The starting design is a 112-residue nanobody that sits against the β-strands of its target, a secreted protein or possibly one domain of it.

Target sequence: MRSTIVPVALGTACVAAMTLGTGPAAAAAPTTAPPRGSGWEPAPSAPWDVAAGERCAFAIHGEPIVDEVVRRELPPPAEGVTRSAYKGDLVVRVTNKETGAHYDADVSGSAVVDVHASGAQFWRVVGPVLVGVGDGNLARGMYVVDGVYTIGISPTGSKTVTGPLVTTDSVCDRIA

Starting binder: EVQLVESGGGLVQAGGSLRLSCVASGIDLEYDMVAWYRQPPGNERDWVATILEDRLFYADSVKGRFTVSRDNAKNTLYLQMNSLEPEDTATYYCWDFDDEIWGQGTLVTVSS

Predicted complex (target, then binder):
């Protein structure tokens, strides 16, 4: 269905660099970046919406309420792969759109992210990030994942979280 | 061929200090997520510290006493261990998350 291409909101979820909701196409903002500079540049996260049943049983809205995220490009590890570093303070207010209940998630983790031309991503993460899981090794939901871990994202958006120190905190449960 | 080689282990008195090194070859550590682990005698490997880019993360048991760092020119990861305690006795390993490879380990023995 052609409409699925448009409503797949790739830009919204992908632009939320420390929020792992959807595919990488919008994160390809560093696609043709010049040789990596030595400095960090602002990389603000976009607000987003997720329909009922896609992550939580109810529709949710994410709104960055503190956003000092910065990004820098790193040398690409291979042809067709973009590598970027992210860090900085991020608090995302996640709101249950049916009730108005919300949780302010501190998701100020640091990451190095590889984005492949296929749409696959590989995230190396220290600290908390917001991870929306539709399919993967966690139950469908919205989580603050914290610790020292990696996140593999398939081209279709399936997420695998693995690491020596991983805690998960269900945002859906908090704002149900 | 990717290799990680740890060195700098030895016998030290409680309260003392040691600096461990992990020299990498066949890979460039600068952008990798790289960690120190340790394996106490008869136990599983435990995570100690991680460096990612310019970010450092430590297990609670070592925070404030251990410092991880990297020298990109020497492609070497370091672990500075201060205020050592007998429970720090272990074989110390470096681990590269990107290539999923371990070094051979270096033994640290902290005597009381």
């Amino acid at each position: 269905m052609r409409s699925t291409i448009v409503p797949v909101a790739l830009g919204t979820a992908c632009v939320a660099a420390m929020t792992l909701g959807t595919g990488p196409a919008a994160a390809a903002a560093p696609t043709t970046a010049p040789p990596r500079g030595s400095g960090w540049e602002p990389a603000p996260s976009a607000p987003w919406d997720v329909a009922a049943g896609e992550r939580c049983a109810f529709a949710i809205h994410g709104e960055p309420i503190v956003d000092e995220v910065v990004r820098r490009e790193l040398p690409p590890p291979a042809e067709g792969v973009t590598r970027s570093a992210y860090k900085g303070d991020l608090v995302v207010r996640v709101t249950n759109k049916e009730t108005g209940a919300h949780y302010d998630a501190d998701v100020s983790g640091s990451a190095v992210v590889d984005v492949h031309a296929s749409g696959a991503q590989f995230w190396r993460v220290v600290g908390p990030v917001l991870v929306g899981v539709g399919d993967g090794n966690l139950a469908r939901g919205m989580y603050v994942v914290d610790g020292v871990y990696t996140i593999g994202i398939s081209p279709t958006g399936s997420k695998t979280v693995t690491g020596p120190l991983v805690t998960t905190d269900s945002v859906c449960d908090r704002i149900a | 061929e990717v290799q990680l080689v740890e060195s700098g282990g030895g016998l030290v008195q409680a309260g003392g200090s040691l600096r461990l090194s992990c020299v990498a070859s066949g890979i460039d550590l600068e952008y990798d997520m790289v960690a120190w682990y340790r394996q106490p005698p008869g136990n599983e490997r435990d995570w100690v510290a991680t460096i990612l880019e310019d970010r450092l993360f430590y297990a609670d048991s070592v925070k404030g006493r251990f410092t991880v760092s990297r020298d990109n020119a020497k492609n070497t990861l370091y672990l500075q261990m201060n205020s050592l305690e007998p429970e720090d006795t272990a074989t110390y390993y470096c681990w590269d998350f990107d290539d999923e490879i371990w070094g051979q380990g270096t033994l640290v023995t902290v005597s009381s």

Numbering runs sequentially along each chain and follows no antibody scheme. Every structure and binding change here is computed rather than observed.

The binder's Met33 (CDR1), Trp47 (framework), Leu52 and Phe57 (CDR2), and Phe97 (CDR3) cover a largely nonpolar target surface that includes Val112, Val126, Val148 and Pro164. Around it lie salt bridges, from binder Glu53 to target Arg72, binder Asp54 to target Lys87, and binder Asp98 to target Arg83 and Arg124. Each variant is built on the best design so far, the incumbent, and compared with it.

## Met33→Lys

Binder Met33 rests against target Arg124 and Val148. Does Met33→Lys strengthen the binder's hold?

Prediction: No, binding gets much weaker. No reliable bound arrangement emerges. Lysine probably suffers from bringing a positive charge between an arginine and a nonpolar valine.

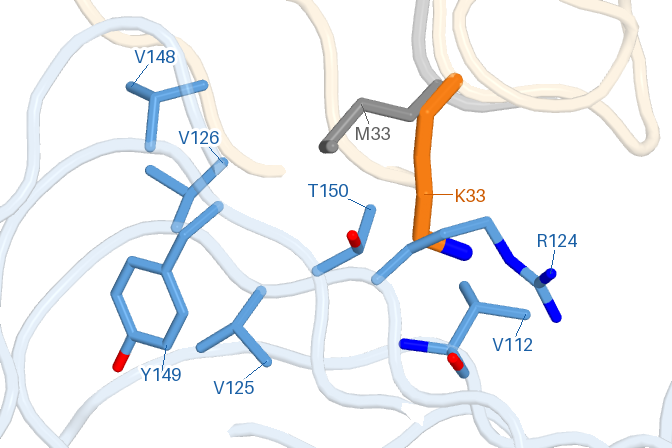
Met33→Lys, overlaid on the incumbent's pose near target Arg124 and Val148, with the old side chain gray, the new one orange and target residues blue. In every panel, a dashed line is a polar contact in that particular model; a bond that most other predictions lack is treated as absent in the text.

## Asp54→Phe

Binder Asp54 pairs with target Lys87. Briefly, what does Asp54→Phe do to binding?

Prediction: It impairs it. The ring lies against target Trp40, Lys87 and Ser110, but these contacts apparently cannot repay the loss of a negative charge beside the lysine.

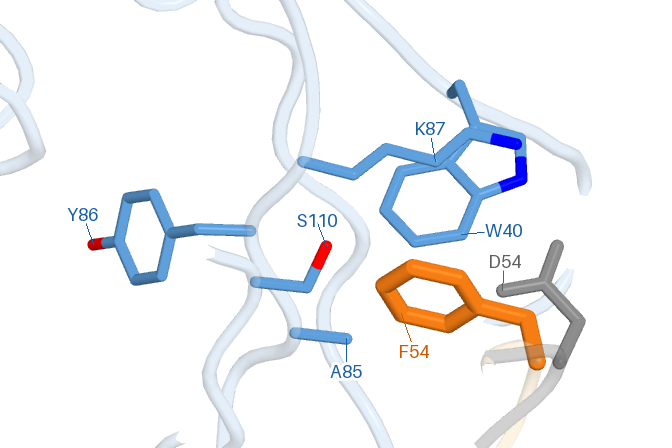
Asp54→Phe with target Trp40, Lys87 and Ser110.

## Leu52→Ile

Binder Leu52 nestles among target Ala111, Val112, Arg124, Val125 and Val126. A quick question: does Leu52→Ile make it bind better?

Prediction: No, binding stays about the same, and leucine is retained. Isoleucine reaches only Val112 and Arg124. The binder shifts, its Tyr31 leaving target Leu74 and Pro75, and its Trp47 leaving target Pro164. Similar size and greasiness may explain why this costs so little.

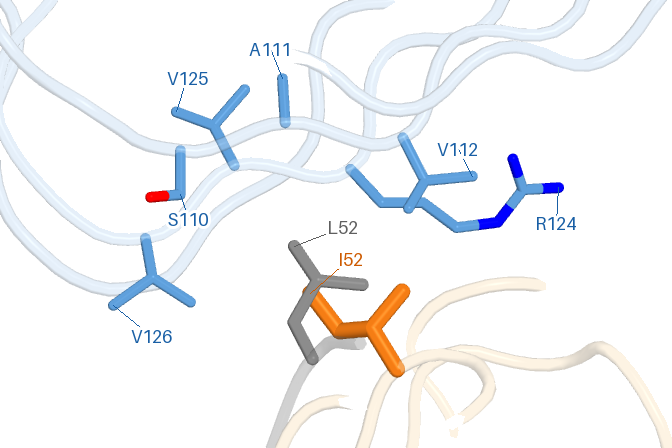
Leu52→Ile with target Val112, Arg124 and Val126.

## Leu52→Trp

Binder Leu52 spans two target strands, around Val112 and Val125. Would you say Leu52→Trp tends to improve binding or spoil it?

Prediction: It spoils it badly. The binder cannot be placed with confidence, which suggests that the double ring is too large for a space that accepts leucine or isoleucine.

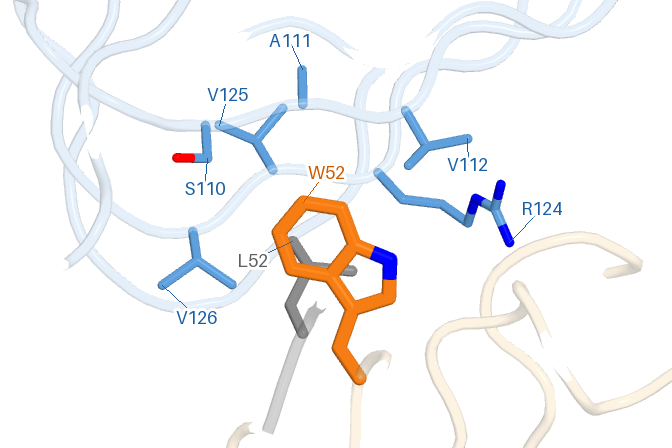
Leu52→Trp with target Ala111, Val112 and Val125.

## Asp54→Met

Binder Asp54 still has its salt bridge to target Lys87. Is Asp54→Met expected to increase affinity?

Prediction: No, a decrease is expected. Methionine only grazes target Thr32. As with phenylalanine, giving up charge attraction for a nonpolar side chain seems a poor trade here.

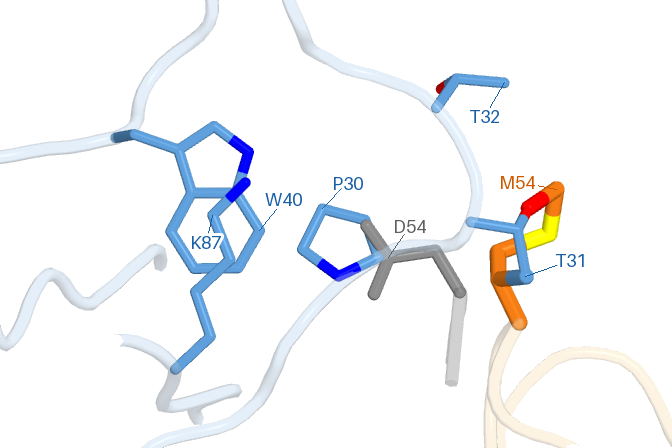
Asp54→Met with target Thr32, Trp40 and Lys87.

## Tyr31→Thr

In CDR1, binder Tyr31 leans on target Leu74 and Pro75. Does Tyr31→Thr tighten the grip on the target?

Prediction: No, binding stays roughly where it was, so tyrosine remains. Threonine still touches Leu74, while binder Phe57 gains target Leu165 and binder Leu52 loses target Ala111. The aromatic ring appears dispensable in this setting.

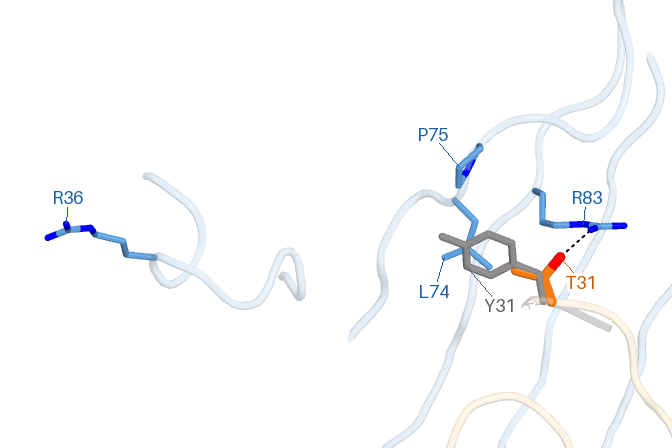
Tyr31→Thr with target Leu74 and Pro75.

## Arg55→Lys

In CDR2, binder Arg55 hydrogen-bonds to target Ser110 and lies against target Lys87, another positive residue. Briefly, how does Arg55→Lys affect binding?

Prediction: It improves it, and this variant becomes the incumbent. Lys55 touches Ser110 without crowding Lys87, and binder Glu53 gains contact with target Val112. The charge is unchanged, so the benefit probably comes from where the shorter side chain puts it.

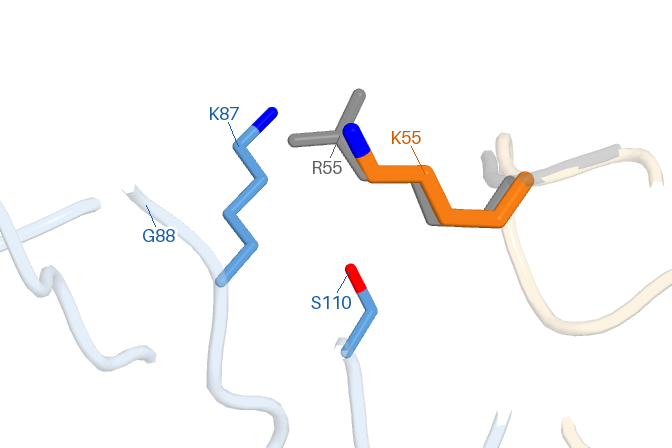
Arg55→Lys with target Lys87, Gly88 and Ser110.

## Leu52→Gln

Binder Leu52 now touches target Val112, Arg124, Val125 and Val126. Quickly, does Leu52→Gln give better binding?

Prediction: No, it binds far worse, and no dependable pose is found. Glutamine is close to leucine in size, but its amide needs hydrogen-bond partners that valine side chains cannot supply. This site seems to select for nonpolar character as well as fit.

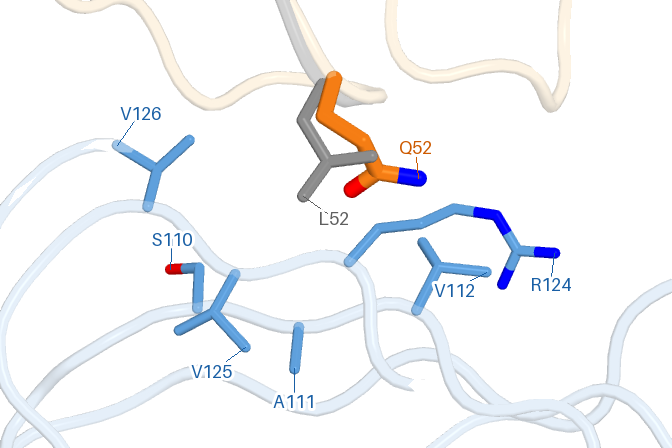
Leu52→Gln, overlaid on the incumbent's pose, with target Val112, Val125 and Val126.

## Phe97→Asp

Binder Phe97 rests on target Pro164, with target Arg124 nearby. Would you expect Phe97→Asp to improve binding or spoil it?

Prediction: It spoils it severely. Asp97 does form a salt bridge with Arg124, but binder Asp98 loses its packing against that arginine, and binder Glu53 leaves target Val112. Stripping water from a second acid beside Asp98 may cost more than the new bridge returns.

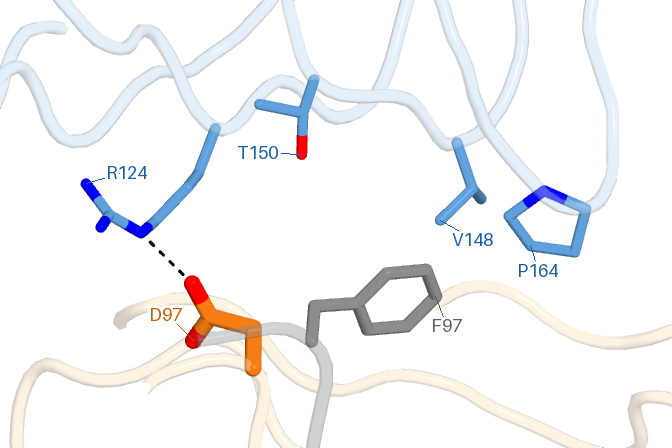
Phe97→Asp with target Arg124, Val148 and Pro164.

## Asp98→Phe

Binder Asp98 bridges to target Arg83 and Arg124. Should Asp98→Phe raise affinity?

Prediction: No, a large decrease is expected. Both bridges go, the ring meets target Ala85, and the binder shifts. Its Tyr31 loses target Leu74 and Pro75, and its Met33 trades target Val148 for Val126. Although binder Phe57 and Phe97 also find new contacts, the bulky ring seems to force a poorer seating.

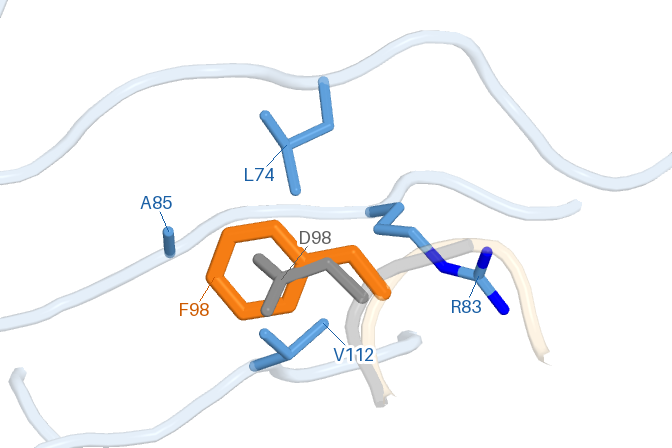
Asp98→Phe, with the old binder overlaid on the new pose, near target Arg83, Ala85 and Val112.

## Asp98→His

Consider again binder Asp98 and its bridges to target Arg83 and Arg124. Does Asp98→His strengthen the hold?

Prediction: Yes, it strengthens binding, and His98 joins Lys55 in the incumbent. Histidine settles against target Phe122, while binder Asp32 takes over the pairing with Arg124. Binder Asp54 loses its bridge to target Lys87, and binder Glu53 its contact with target Val112. Position 98 evidently need not be acidic, and a smaller, polar ring may fit where phenylalanine does not.

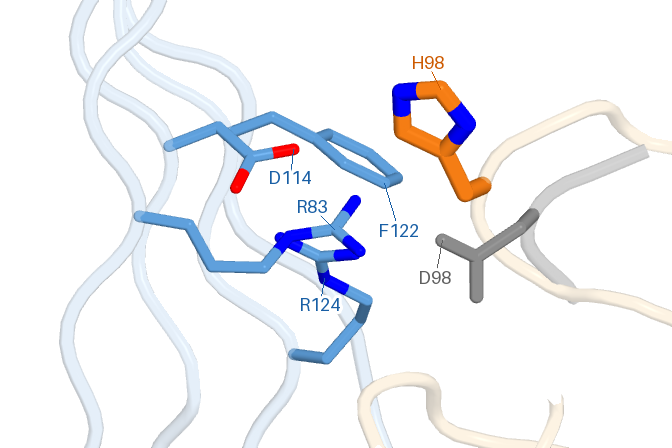
Asp98→His with target Arg83, Phe122 and Arg124.

## Asp54→Glu

Binder Asp54 now only brushes target Lys87. In short, what does Asp54→Glu do for binding?

Prediction: It has no appreciable effect, and aspartate stays. The longer acid restores the salt bridge, and binder Glu53 gains target Ala85. Perhaps a negative charge near Lys87 is enough, whether or not a close pair forms.

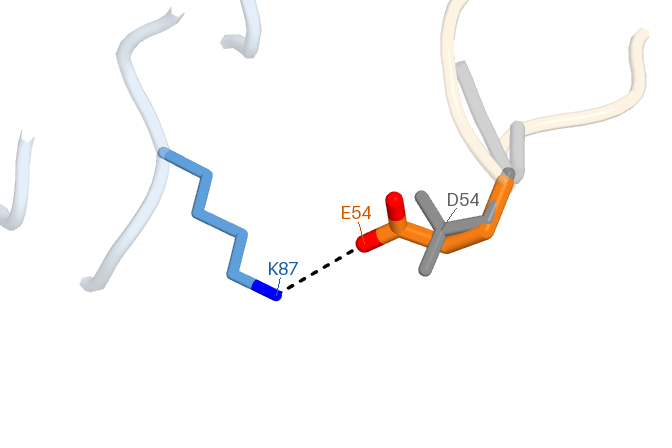
Asp54→Glu with target Lys87.

## Met33→Tyr

Binder Met33 still lies against target Arg124 and Val148. A quick one: does Met33→Tyr help binding?

Prediction: No, it binds much worse, with no convincing placement on the target. A rigid ring probably cannot follow the contours that flexible methionine does. Taken with lysine, this suggests a site intolerant of both positive charge and bulk.

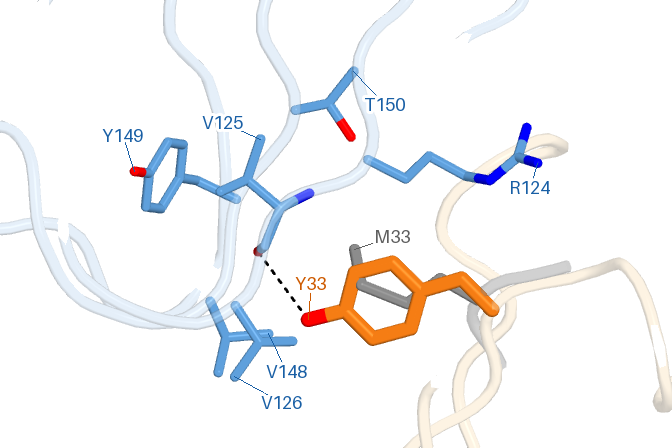
Met33→Tyr with target Arg124, Val126 and Val148.

## Glu53→Leu

In CDR2, binder Glu53 forms a salt bridge with target Arg72. Can you tell whether Glu53→Leu tends to improve binding or spoil it?

Prediction: It improves it greatly, and the replacement is carried forward. Leu53 tucks against target Trp40, Ala85 and Ser110. Binder Tyr31 leaves target Pro75 and hydrogen-bonds to Arg72, and binder Met33 gains target Val125. Covering a nonpolar patch while Arg72 keeps a partner plausibly outweighs the losses, which include binder Asp32's bridge to target Arg124 and binder Leu52's contact with target Val112.

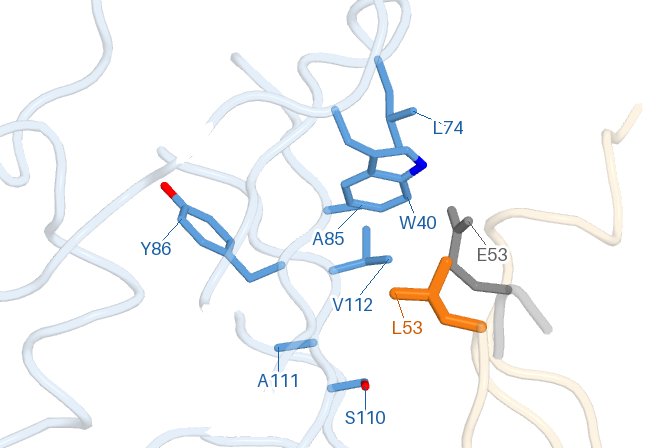
Glu53→Leu with target Trp40, Ala85 and Ser110.

## Leu56→Gly

In CDR2, binder Leu56 makes only glancing contact with target Val126. Is Leu56→Gly likely to increase affinity?

Prediction: No, a decrease is expected. Glycine is just as marginal a contact, so direct packing does not explain the result. Binder Lys55 loses a hydrogen bond to target Ser110, and binder His98 loses contact with target Val112. A more flexible backbone may be loosening the fit.

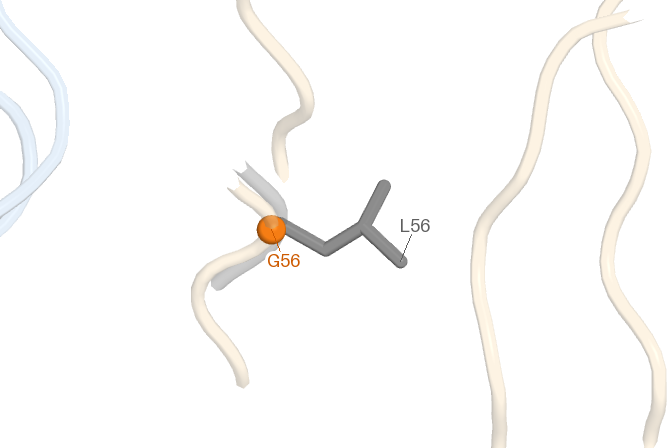
Leu56→Gly, with no target residue close enough to be drawn.

## Phe97→His

Binder Phe97 continues to rest on target Pro164. Does Phe97→His make the hold any stronger?

Prediction: No, binding stays about where it was, and phenylalanine is kept. His97 hydrogen-bonds to target Arg124 and Thr150, while binder Leu52 regains target Val112 and binder Met33 loses target Val126. Unlike aspartate, a mostly neutral ring seems able to exchange nonpolar contact for polar contact at little cost.

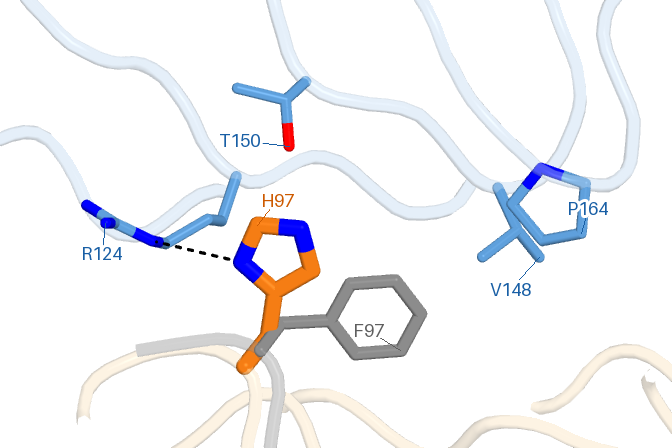
Phe97→His with target Arg124, Thr150 and Pro164.

## The resulting design

The best design overall carries Glu53→Leu + Arg55→Lys + Asp98→His. It is predicted to bind far better than the starting design, and its interface is modelled with confidence.

Final binder: EVQLVESGGGLVQAGGSLRLSCVASGIDLEYDMVAWYRQPPGNERDWVATILLDKLFYADSVKGRFTVSRDNAKNTLYLQMNSLEPEDTATYYCWDFHDEIWGQGTLVTVSS

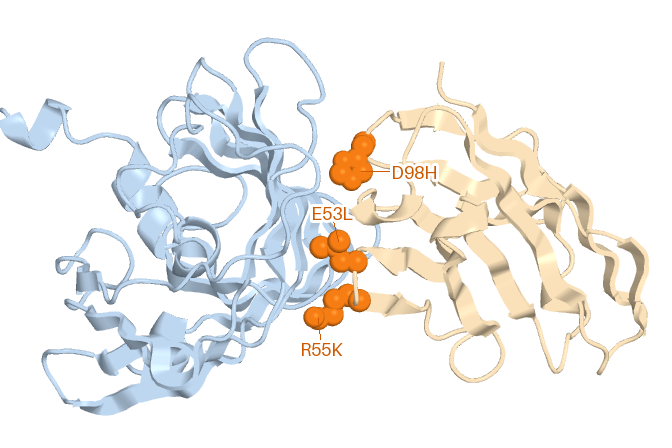
The whole final complex, with the target pale blue, the binder pale orange and the side chains that differ from the start as orange spheres.

What, then, does this target want? The predictions favor a closely fitted nonpolar center. Binder Met33 and Leu52 cover the strand bearing target Val125 and Val126, while binder Trp47, Thr50 and Phe57, none of them varied, gather around target Val148. Position 33 does best with slender methionine, position 52 with leucine or isoleucine, and position 53 with a leucine that extends the packing to target Trp40 and Ala85.

Around that center, the predictions favor an acid at binder position 54 and lysine over arginine at 55, both near target Lys87. In CDR3 they favor a ring at 97, either phenylalanine or histidine, and histidine at 98.

They argue against lysine or tyrosine at binder position 33, bulk or polarity at 52, nonpolar side chains at 54, glycine at 56, aspartate at 97 and phenylalanine at 98. A salt bridge alone is a poor guide on this surface: the largest predicted gain comes from giving one up for a well-placed nonpolar side chain.